Side-chain chemistry at a designed interface with a HicB family antitoxin

The site considered here asks a binder to cover nonpolar surface while living among charges. Its helices and strands expose aliphatic and aromatic side chains, interspersed with histidines and many carboxylates, and any polar group shielded from water needs a new partner. The target is a type II toxin-antitoxin system HicB family antitoxin from Acidobacteriota, possibly a single domain of it, and the binder is a 94-residue miniprotein. All structures are computed, and every effect on binding is a judgment drawn from how a structure prediction model rates the interface, not a measurement.

The target sequence is: MKNHVFNIVVEEDEHEDGRPAFRAYCPALESMGAATWGDTREEAIKHIGEVLHIIVDELSEEGKEIPPDALISSTRSSAVSVSV

The starting design, which serves as the first lead, is: SPEERRRPRLKKLSGLLINLFHEAKEAIEKGEADEENVERIAEDLEDVIEEAAEVAGEEAAERFQELLDAAEDMEDLAEALLKSIVGIQRLLDQ

The binder meets the target with its first and fourth helices. Round 1 puts alanine in place of Val86, a fourth-helix residue resting on the target's Val51. The calculation disfavors the mutation. No reliable pose emerges, but a lone methyl group probably leaves this nonpolar patch underfilled.

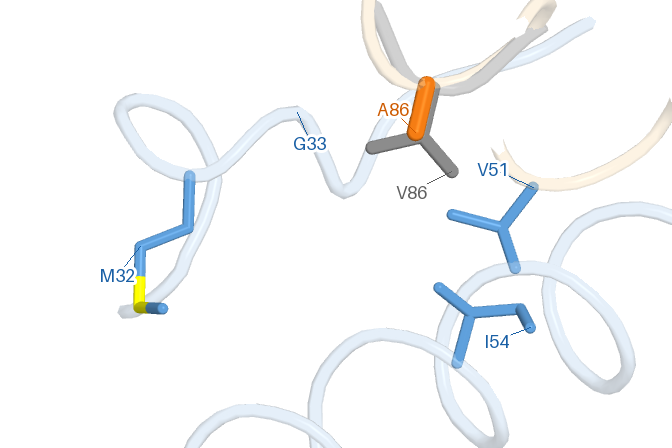
Alanine in place of Val86, overlaid on the earlier pose near the target's Met32, Val51 and Ile54, with the old side chain gray, the new one orange and target residues blue. Only one of the repeated predictions is pictured each time, with dashes for its possible hydrogen bonds; the text goes by what most predictions agree on, which may be fewer bonds.

Round 2 combines arginine in place of Lys11, tryptophan in place of Phe21 and glutamate in place of Arg90. Lys11 grazes the target's Asp13, Glu14 and Glu16, and Phe21 lies against Glu50. Arg90 contacts Met32, hydrogen bonds to its backbone and forms a salt bridge with Glu58. By the model, the variant is less likely to bind. Its placement is uncertain, and no single mutation can be blamed.

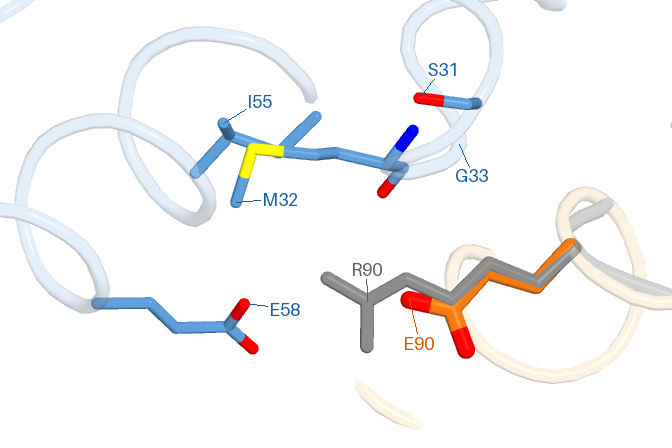
Glutamate in place of Arg90, overlaid on the earlier pose near the target's Met32 and Glu58.

Round 3 brings leucine in place of Ile18, arginine in place of Glu79 and isoleucine in place of Ser84. On the first helix, Ile18 touches the target's Trp37; on the fourth, Glu79 only brushes Ile54 and Ser84 has no consistent partner. The modelled interface improves greatly, and this variant becomes the current lead. Leu18 now meets the target's His47, Arg79 lies along Ile54 and pairs with Asp57, and Ile84 still makes no lasting contact. The binder's Lys11 and Leu92 also settle against Trp37. Better packing and charge complementarity may both contribute, but the credit cannot be divided.

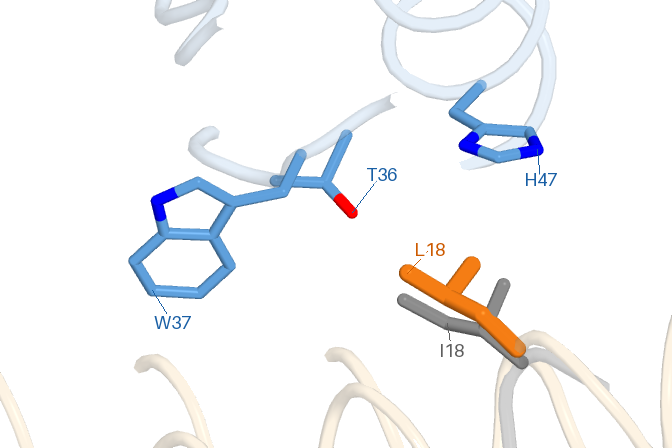
Leucine in place of Ile18, with the target's Thr36, Trp37 and His47.

In round 4, tryptophan is tried in place of Val86, which now touches the target's Val51, Ile54 and Ile55. The variant is strongly disfavored by the calculation and cannot be placed with confidence. An indole is presumably too bulky for the space against this target helix.

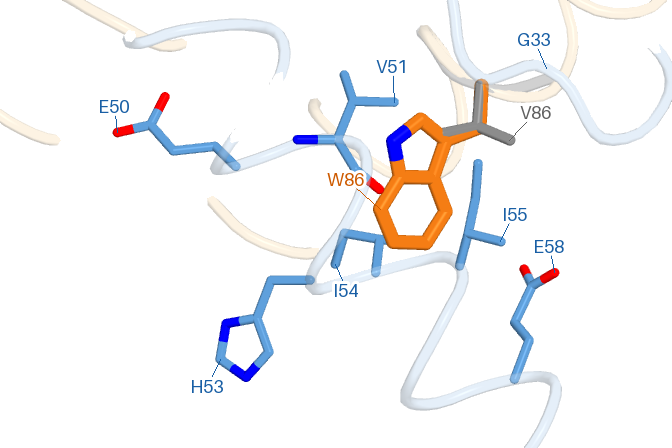
Tryptophan in place of Val86, overlaid on the earlier pose near the target's Val51, Ile54 and Ile55.

Round 5 puts tyrosine in place of Lys11. In the current lead, this first-helix lysine forms a salt bridge with the target's Asp13, hydrogen bonds to the Glu14 backbone and leans on Trp37. Binding becomes much less likely, by the model, and no dependable pose is found. A rigid, neutral ring probably cannot replace a flexible chain that delivers positive charge to an acidic strand.

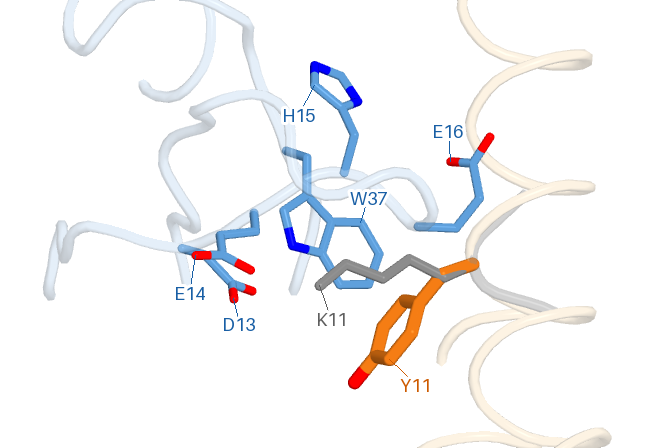
Tyrosine in place of Lys11, overlaid on the earlier pose near the target's Asp13, Glu14 and Trp37.

Round 6 introduces glutamate in place of His22, a first-helix residue that contacts and hydrogen bonds to the target's His47. The calculation strongly favors it, and it is carried forward. Glu22 keeps the hydrogen bond, although it sits near the like-charged Glu43 of the target. Elsewhere, the binder's Leu18 gains contact with Trp37 and its Asp93 stops packing against Glu30. A flexible polar chain may suit His47 better than a second ring does, but the contacts hardly explain so large a gain.

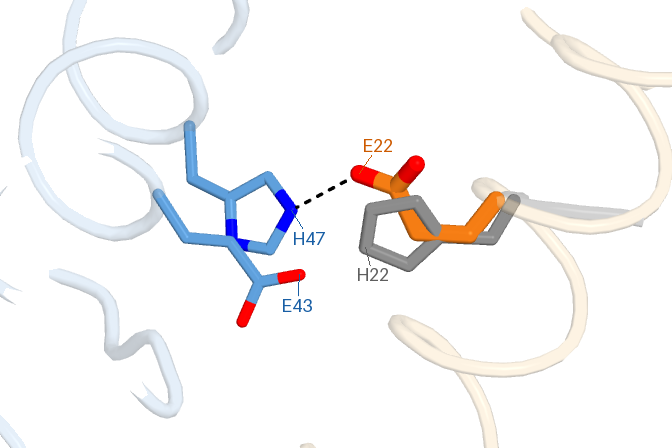
Glutamate in place of His22, with the target's Glu43 and His47.

Round 7 tests leucine in place of Val86, still seated on the target's Val51, Ile54 and Ile55. The modelled interface deteriorates. Leu86 retains both isoleucines but exchanges Val51 for Gly33, and the binder's Ser14 leaves Trp37. The longer side chain seems to fit differently, perhaps shifting the binder.

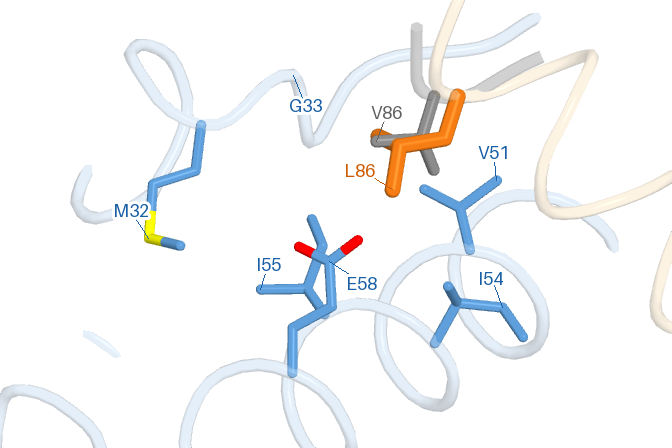
Leucine in place of Val86, with the target's Gly33, Val51, Ile54 and Ile55.

Round 8 sets arginine in place of Gln89, which lies on the fourth helix over the target's Gly33 and Ala35. The model finds this variant far less likely to bind. Arg89 keeps those contacts but approaches the target's Arg23. Meanwhile, the binder's Lys11 loses its bonds to Asp13 and Glu14, and its Lys12 leaves Glu16. Repulsion between the arginines plausibly unsettles the wider interface.

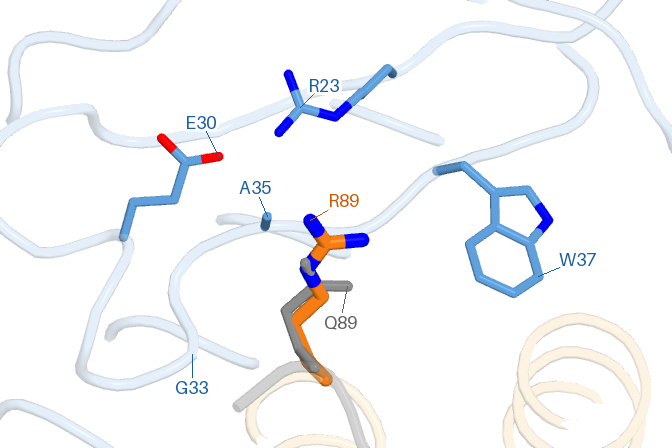
Arginine in place of Gln89, with the target's Arg23, Gly33 and Ala35.

In round 9, histidine stands in place of Arg90, the partner of the target's Met32 and Glu58. The calculation weighs heavily against it. His90 preserves the interactions with Met32 but not the salt bridge, while the binder's Leu18 parts from Trp37 and its Val86 from Ile54. These distant losses suggest that the ring disturbs how the binder sits, so the missing charge need not be the cause.

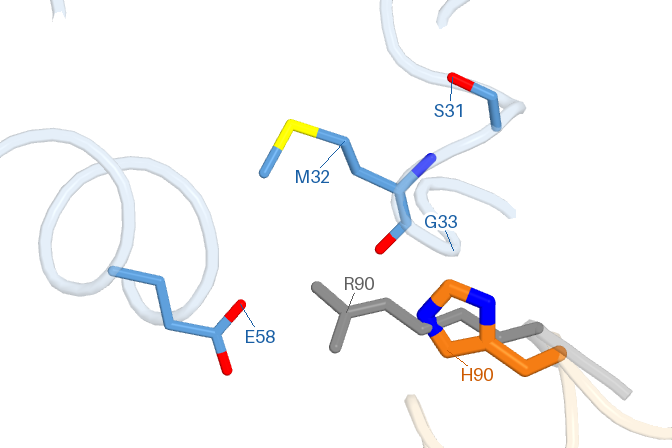
Histidine in place of Arg90, with the target's Met32 and Glu58.

Round 10 places alanine in place of Leu18, which spans the target's Trp37 and His47. The modelled interface deteriorates sharply. Ala18 loses the tryptophan and scarcely reaches the histidine, suggesting that nonpolar bulk is needed between the rings.

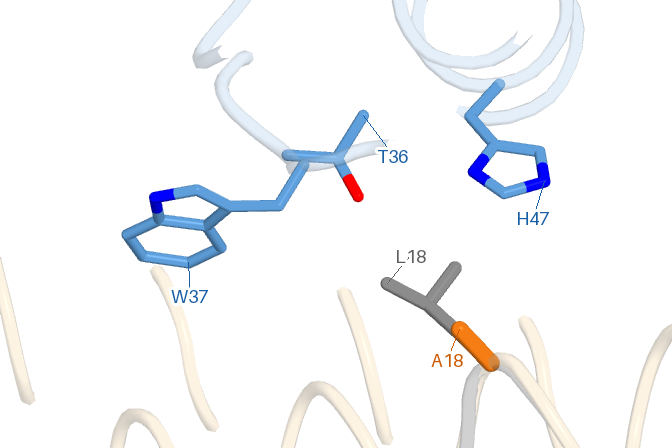
Alanine in place of Leu18, with the target's Trp37 and His47.

Round 11 puts phenylalanine in place of Gly15, a first-helix position with no persistent target contact. By the model, the variant is more likely to bind, and it becomes the current lead. Phe15 nestles against the target's His15, Ala21 and Trp37, apparently covering strand surface that glycine left vacant. Removing a glycine may also steady the helix.

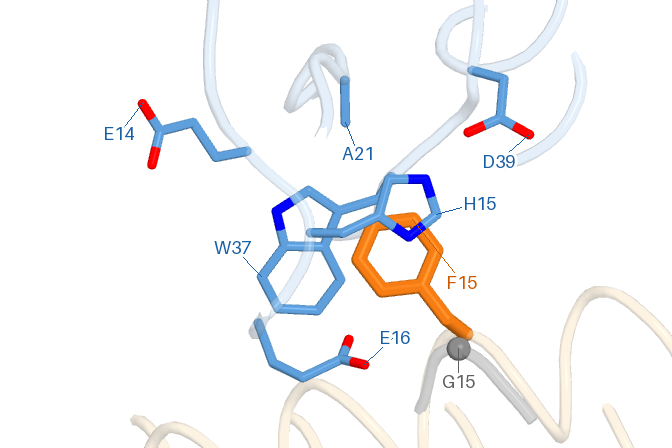
Phenylalanine in place of Gly15, with the target's His15, Ala21 and Trp37.

Round 12 joins threonine in place of Leu18, methionine in place of Phe21 and methionine in place of Leu82. Leu18 touches the target's Trp37 and His47, Phe21 touches Glu50, and Leu82, on the fourth helix, touches Glu50 and Ile54. The combination is heavily disfavored by the calculation. Both methionines keep their predecessors' partners, but Thr18 loses Trp37, and the binder's Arg79 leaves Ile54 and Asp57. The smaller residue at 18 is a reasonable suspect, given the alanine result, although its effect is not isolated.

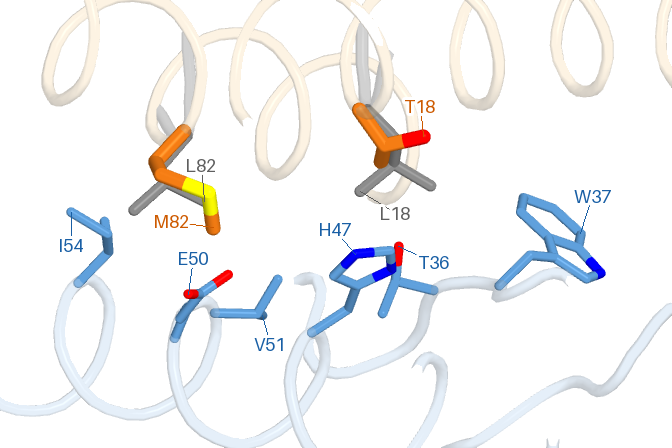
Threonine in place of Leu18 and methionine in place of Leu82, with the target's Trp37, His47, Glu50 and Ile54.

Round 13 tries leucine in place of Phe21, which rests on the target's Glu50. The modelled interface is essentially unchanged, so the current lead stays. Leu21 only skims His47 and Glu50. The binder's Lys25 gains contact with Glu50, while its Glu22 comes near the like charges of Glu43 and Glu50. The aromatic ring appears dispensable here.

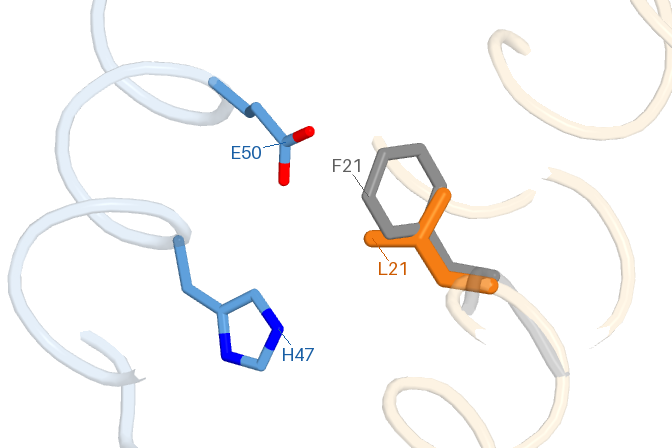
Leucine in place of Phe21, with the target's His47 and Glu50.

Round 14 puts glutamate in place of Phe15, the ring lying on the target's His15, Ala21 and Trp37. Predicted binding becomes far less likely. Glu15 keeps His15 and hydrogen bonds to the Glu16 backbone, but gives up Ala21 and Trp37. The binder's Lys12 also leaves Glu16, and its Glu22 approaches Glu43. The new bond probably cannot repay lost nonpolar contact and added negative charge beside an acidic stretch.

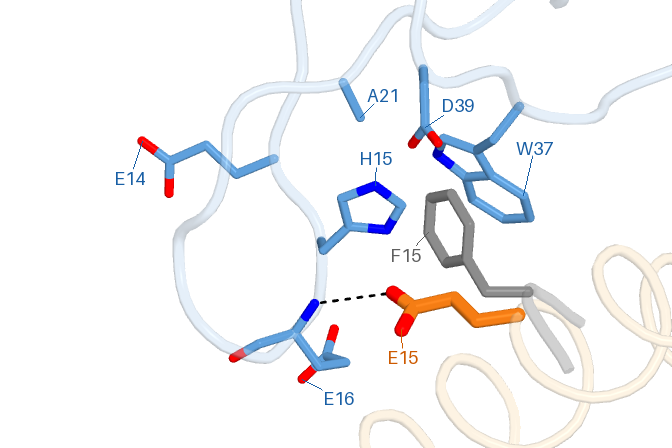
Glutamate in place of Phe15, with the target's His15, Glu16, Ala21 and Trp37.

Round 15 combines asparagine in place of Phe21, leucine in place of Val86 and phenylalanine in place of Leu92. The original residues contact, respectively, the target's Glu50, its Val51, Ile54 and Ile55 cluster, and its Trp37. The calculation shows no clear preference, and none is kept. Asn21 hardly reaches Glu50, which the binder's Glu22 now approaches; Leu86 again trades Val51 for Gly33; and Phe92 stays on Trp37. Since Leu86 alone was disfavored earlier, its cost seems to depend on context, perhaps the companion mutations or the intervening Phe15.

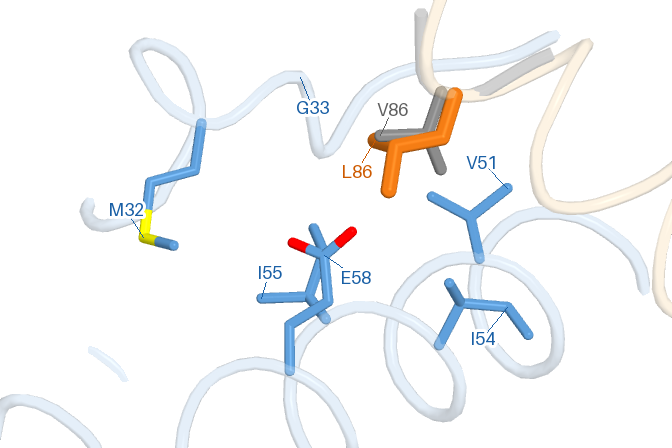
Leucine in place of Val86, with the target's Gly33, Val51, Ile54 and Ile55.

Round 16 examines glutamate in place of Arg90 on its own, where the arginine engages the target's Met32 and Glu58. By the model, the variant is about as likely to bind as the current lead, which is retained. Glu90 still touches Met32, but the backbone hydrogen bond and salt bridge disappear, as do the contacts of the binder's Arg79 with Ile54 and Asp57. Neither salt bridge thus seems essential in this background. The contacts do not explain why glutamate is tolerated when histidine was not.

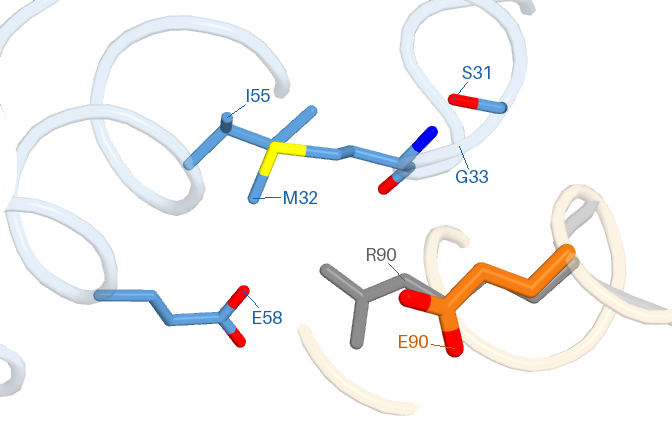
Glutamate in place of Arg90, with the target's Met32 and Glu58.

Round 17 restores isoleucine in place of Leu18 and glutamate in place of Arg79, and adds phenylalanine in place of Gln89. Leu18 bridges the target's Trp37 and His47, Arg79 meets Ile54 and Asp57, and Gln89 now reaches Trp37 as well as Gly33 and Ala35. The modelled interface deteriorates markedly. Ile18 loses His47, Glu79 forfeits the salt bridge and barely reaches Ile54, and Phe89 loses Trp37. The binder's Val86 also leaves Ile55, and its Glu22 nears Glu50. The reversions may undo the gain of round 3, but Phe89 could equally be responsible.

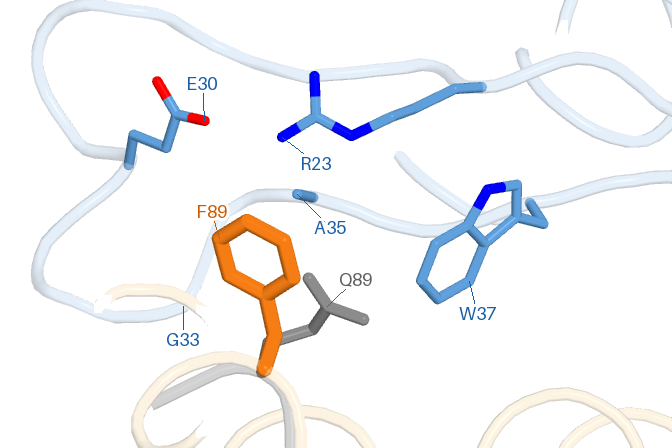
Phenylalanine in place of Gln89, with the target's Gly33, Ala35 and Trp37.

Round 18 sets tyrosine in place of Leu92, the fourth-helix neighbor of the target's Trp37. The calculation neither favors nor disfavors it, and leucine stays. Tyr92 maintains the contact, although the binder's Val86 slips off Ile55. There seems to be room for a ring here, but no evident reward.

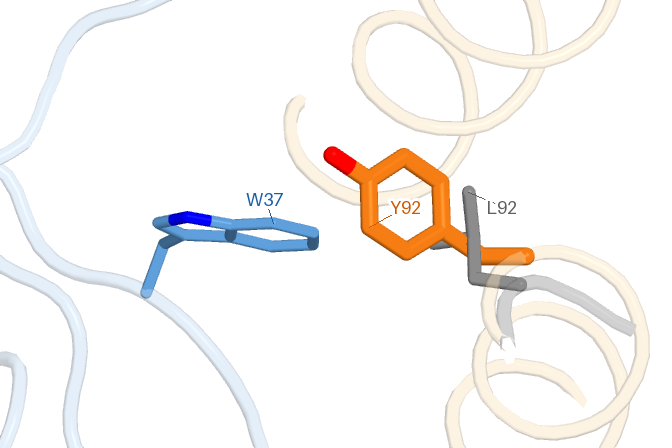
Tyrosine in place of Leu92, with the target's Trp37.

Round 19 puts glutamine in place of Glu22, which in the current lead hydrogen bonds to the target's His47 and also forms a salt bridge with Lys46. The modelled interface holds level, and glutamate is retained. Gln22 keeps the hydrogen bond without the salt bridge, suggesting that shape and hydrogen bonding matter more here than charge.

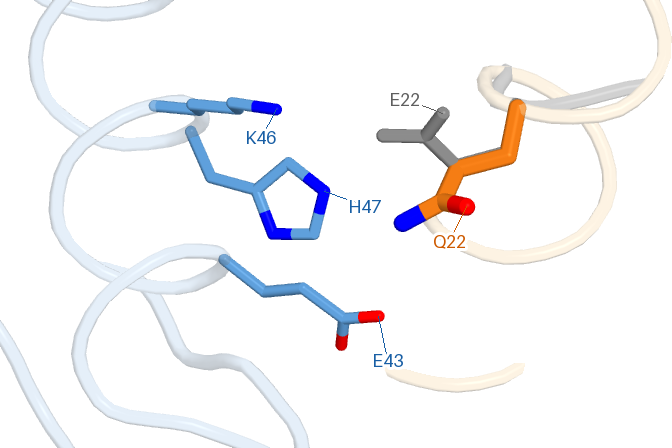
Glutamine in place of Glu22, with the target's Glu43, Lys46 and His47.

The best design overall is therefore the lead from round 11, carrying Phe15, Leu18, Glu22, Arg79 and Ile84. Its interface is predicted with confidence, and by the model it is far more likely to bind than the starting design.

Its sequence is: SPEERRRPRLKKLSFLLLNLFEEAKEAIEKGEADEENVERIAEDLEDVIEEAAEVAGEEAAERFQELLDAAEDMEDLARALLKIIVGIQRLLDQ

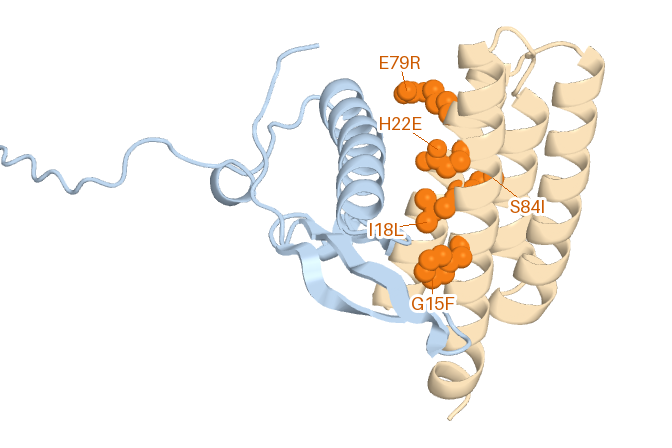
The whole final complex, with the target pale blue, the binder pale orange and side chains that differ from the start shown as orange spheres.

Against this target, the predictions favor nonpolar coverage of Trp37 and its neighbors, supplied by an aromatic residue at binder position 15 and a leucine at 18 that also reaches the target's His47. They favor a compact valine at 86 against the target's Val51, Ile54 and Ile55. Around this core, they prefer lysine at binder position 11 for the acidic strand, a flexible hydrogen-bonding residue such as glutamate or glutamine at 22, and glutamine over arginine at 89. Arginine at 79 complements the target's Asp57, although its benefit is never isolated, and binder positions 21 and 92 accept some variation. The choices the predictions discourage are a small residue at 18, a carboxylate at 15, tyrosine at 11, histidine at 90, positive charge facing the target's Arg23, and anything much smaller or larger than valine at 86.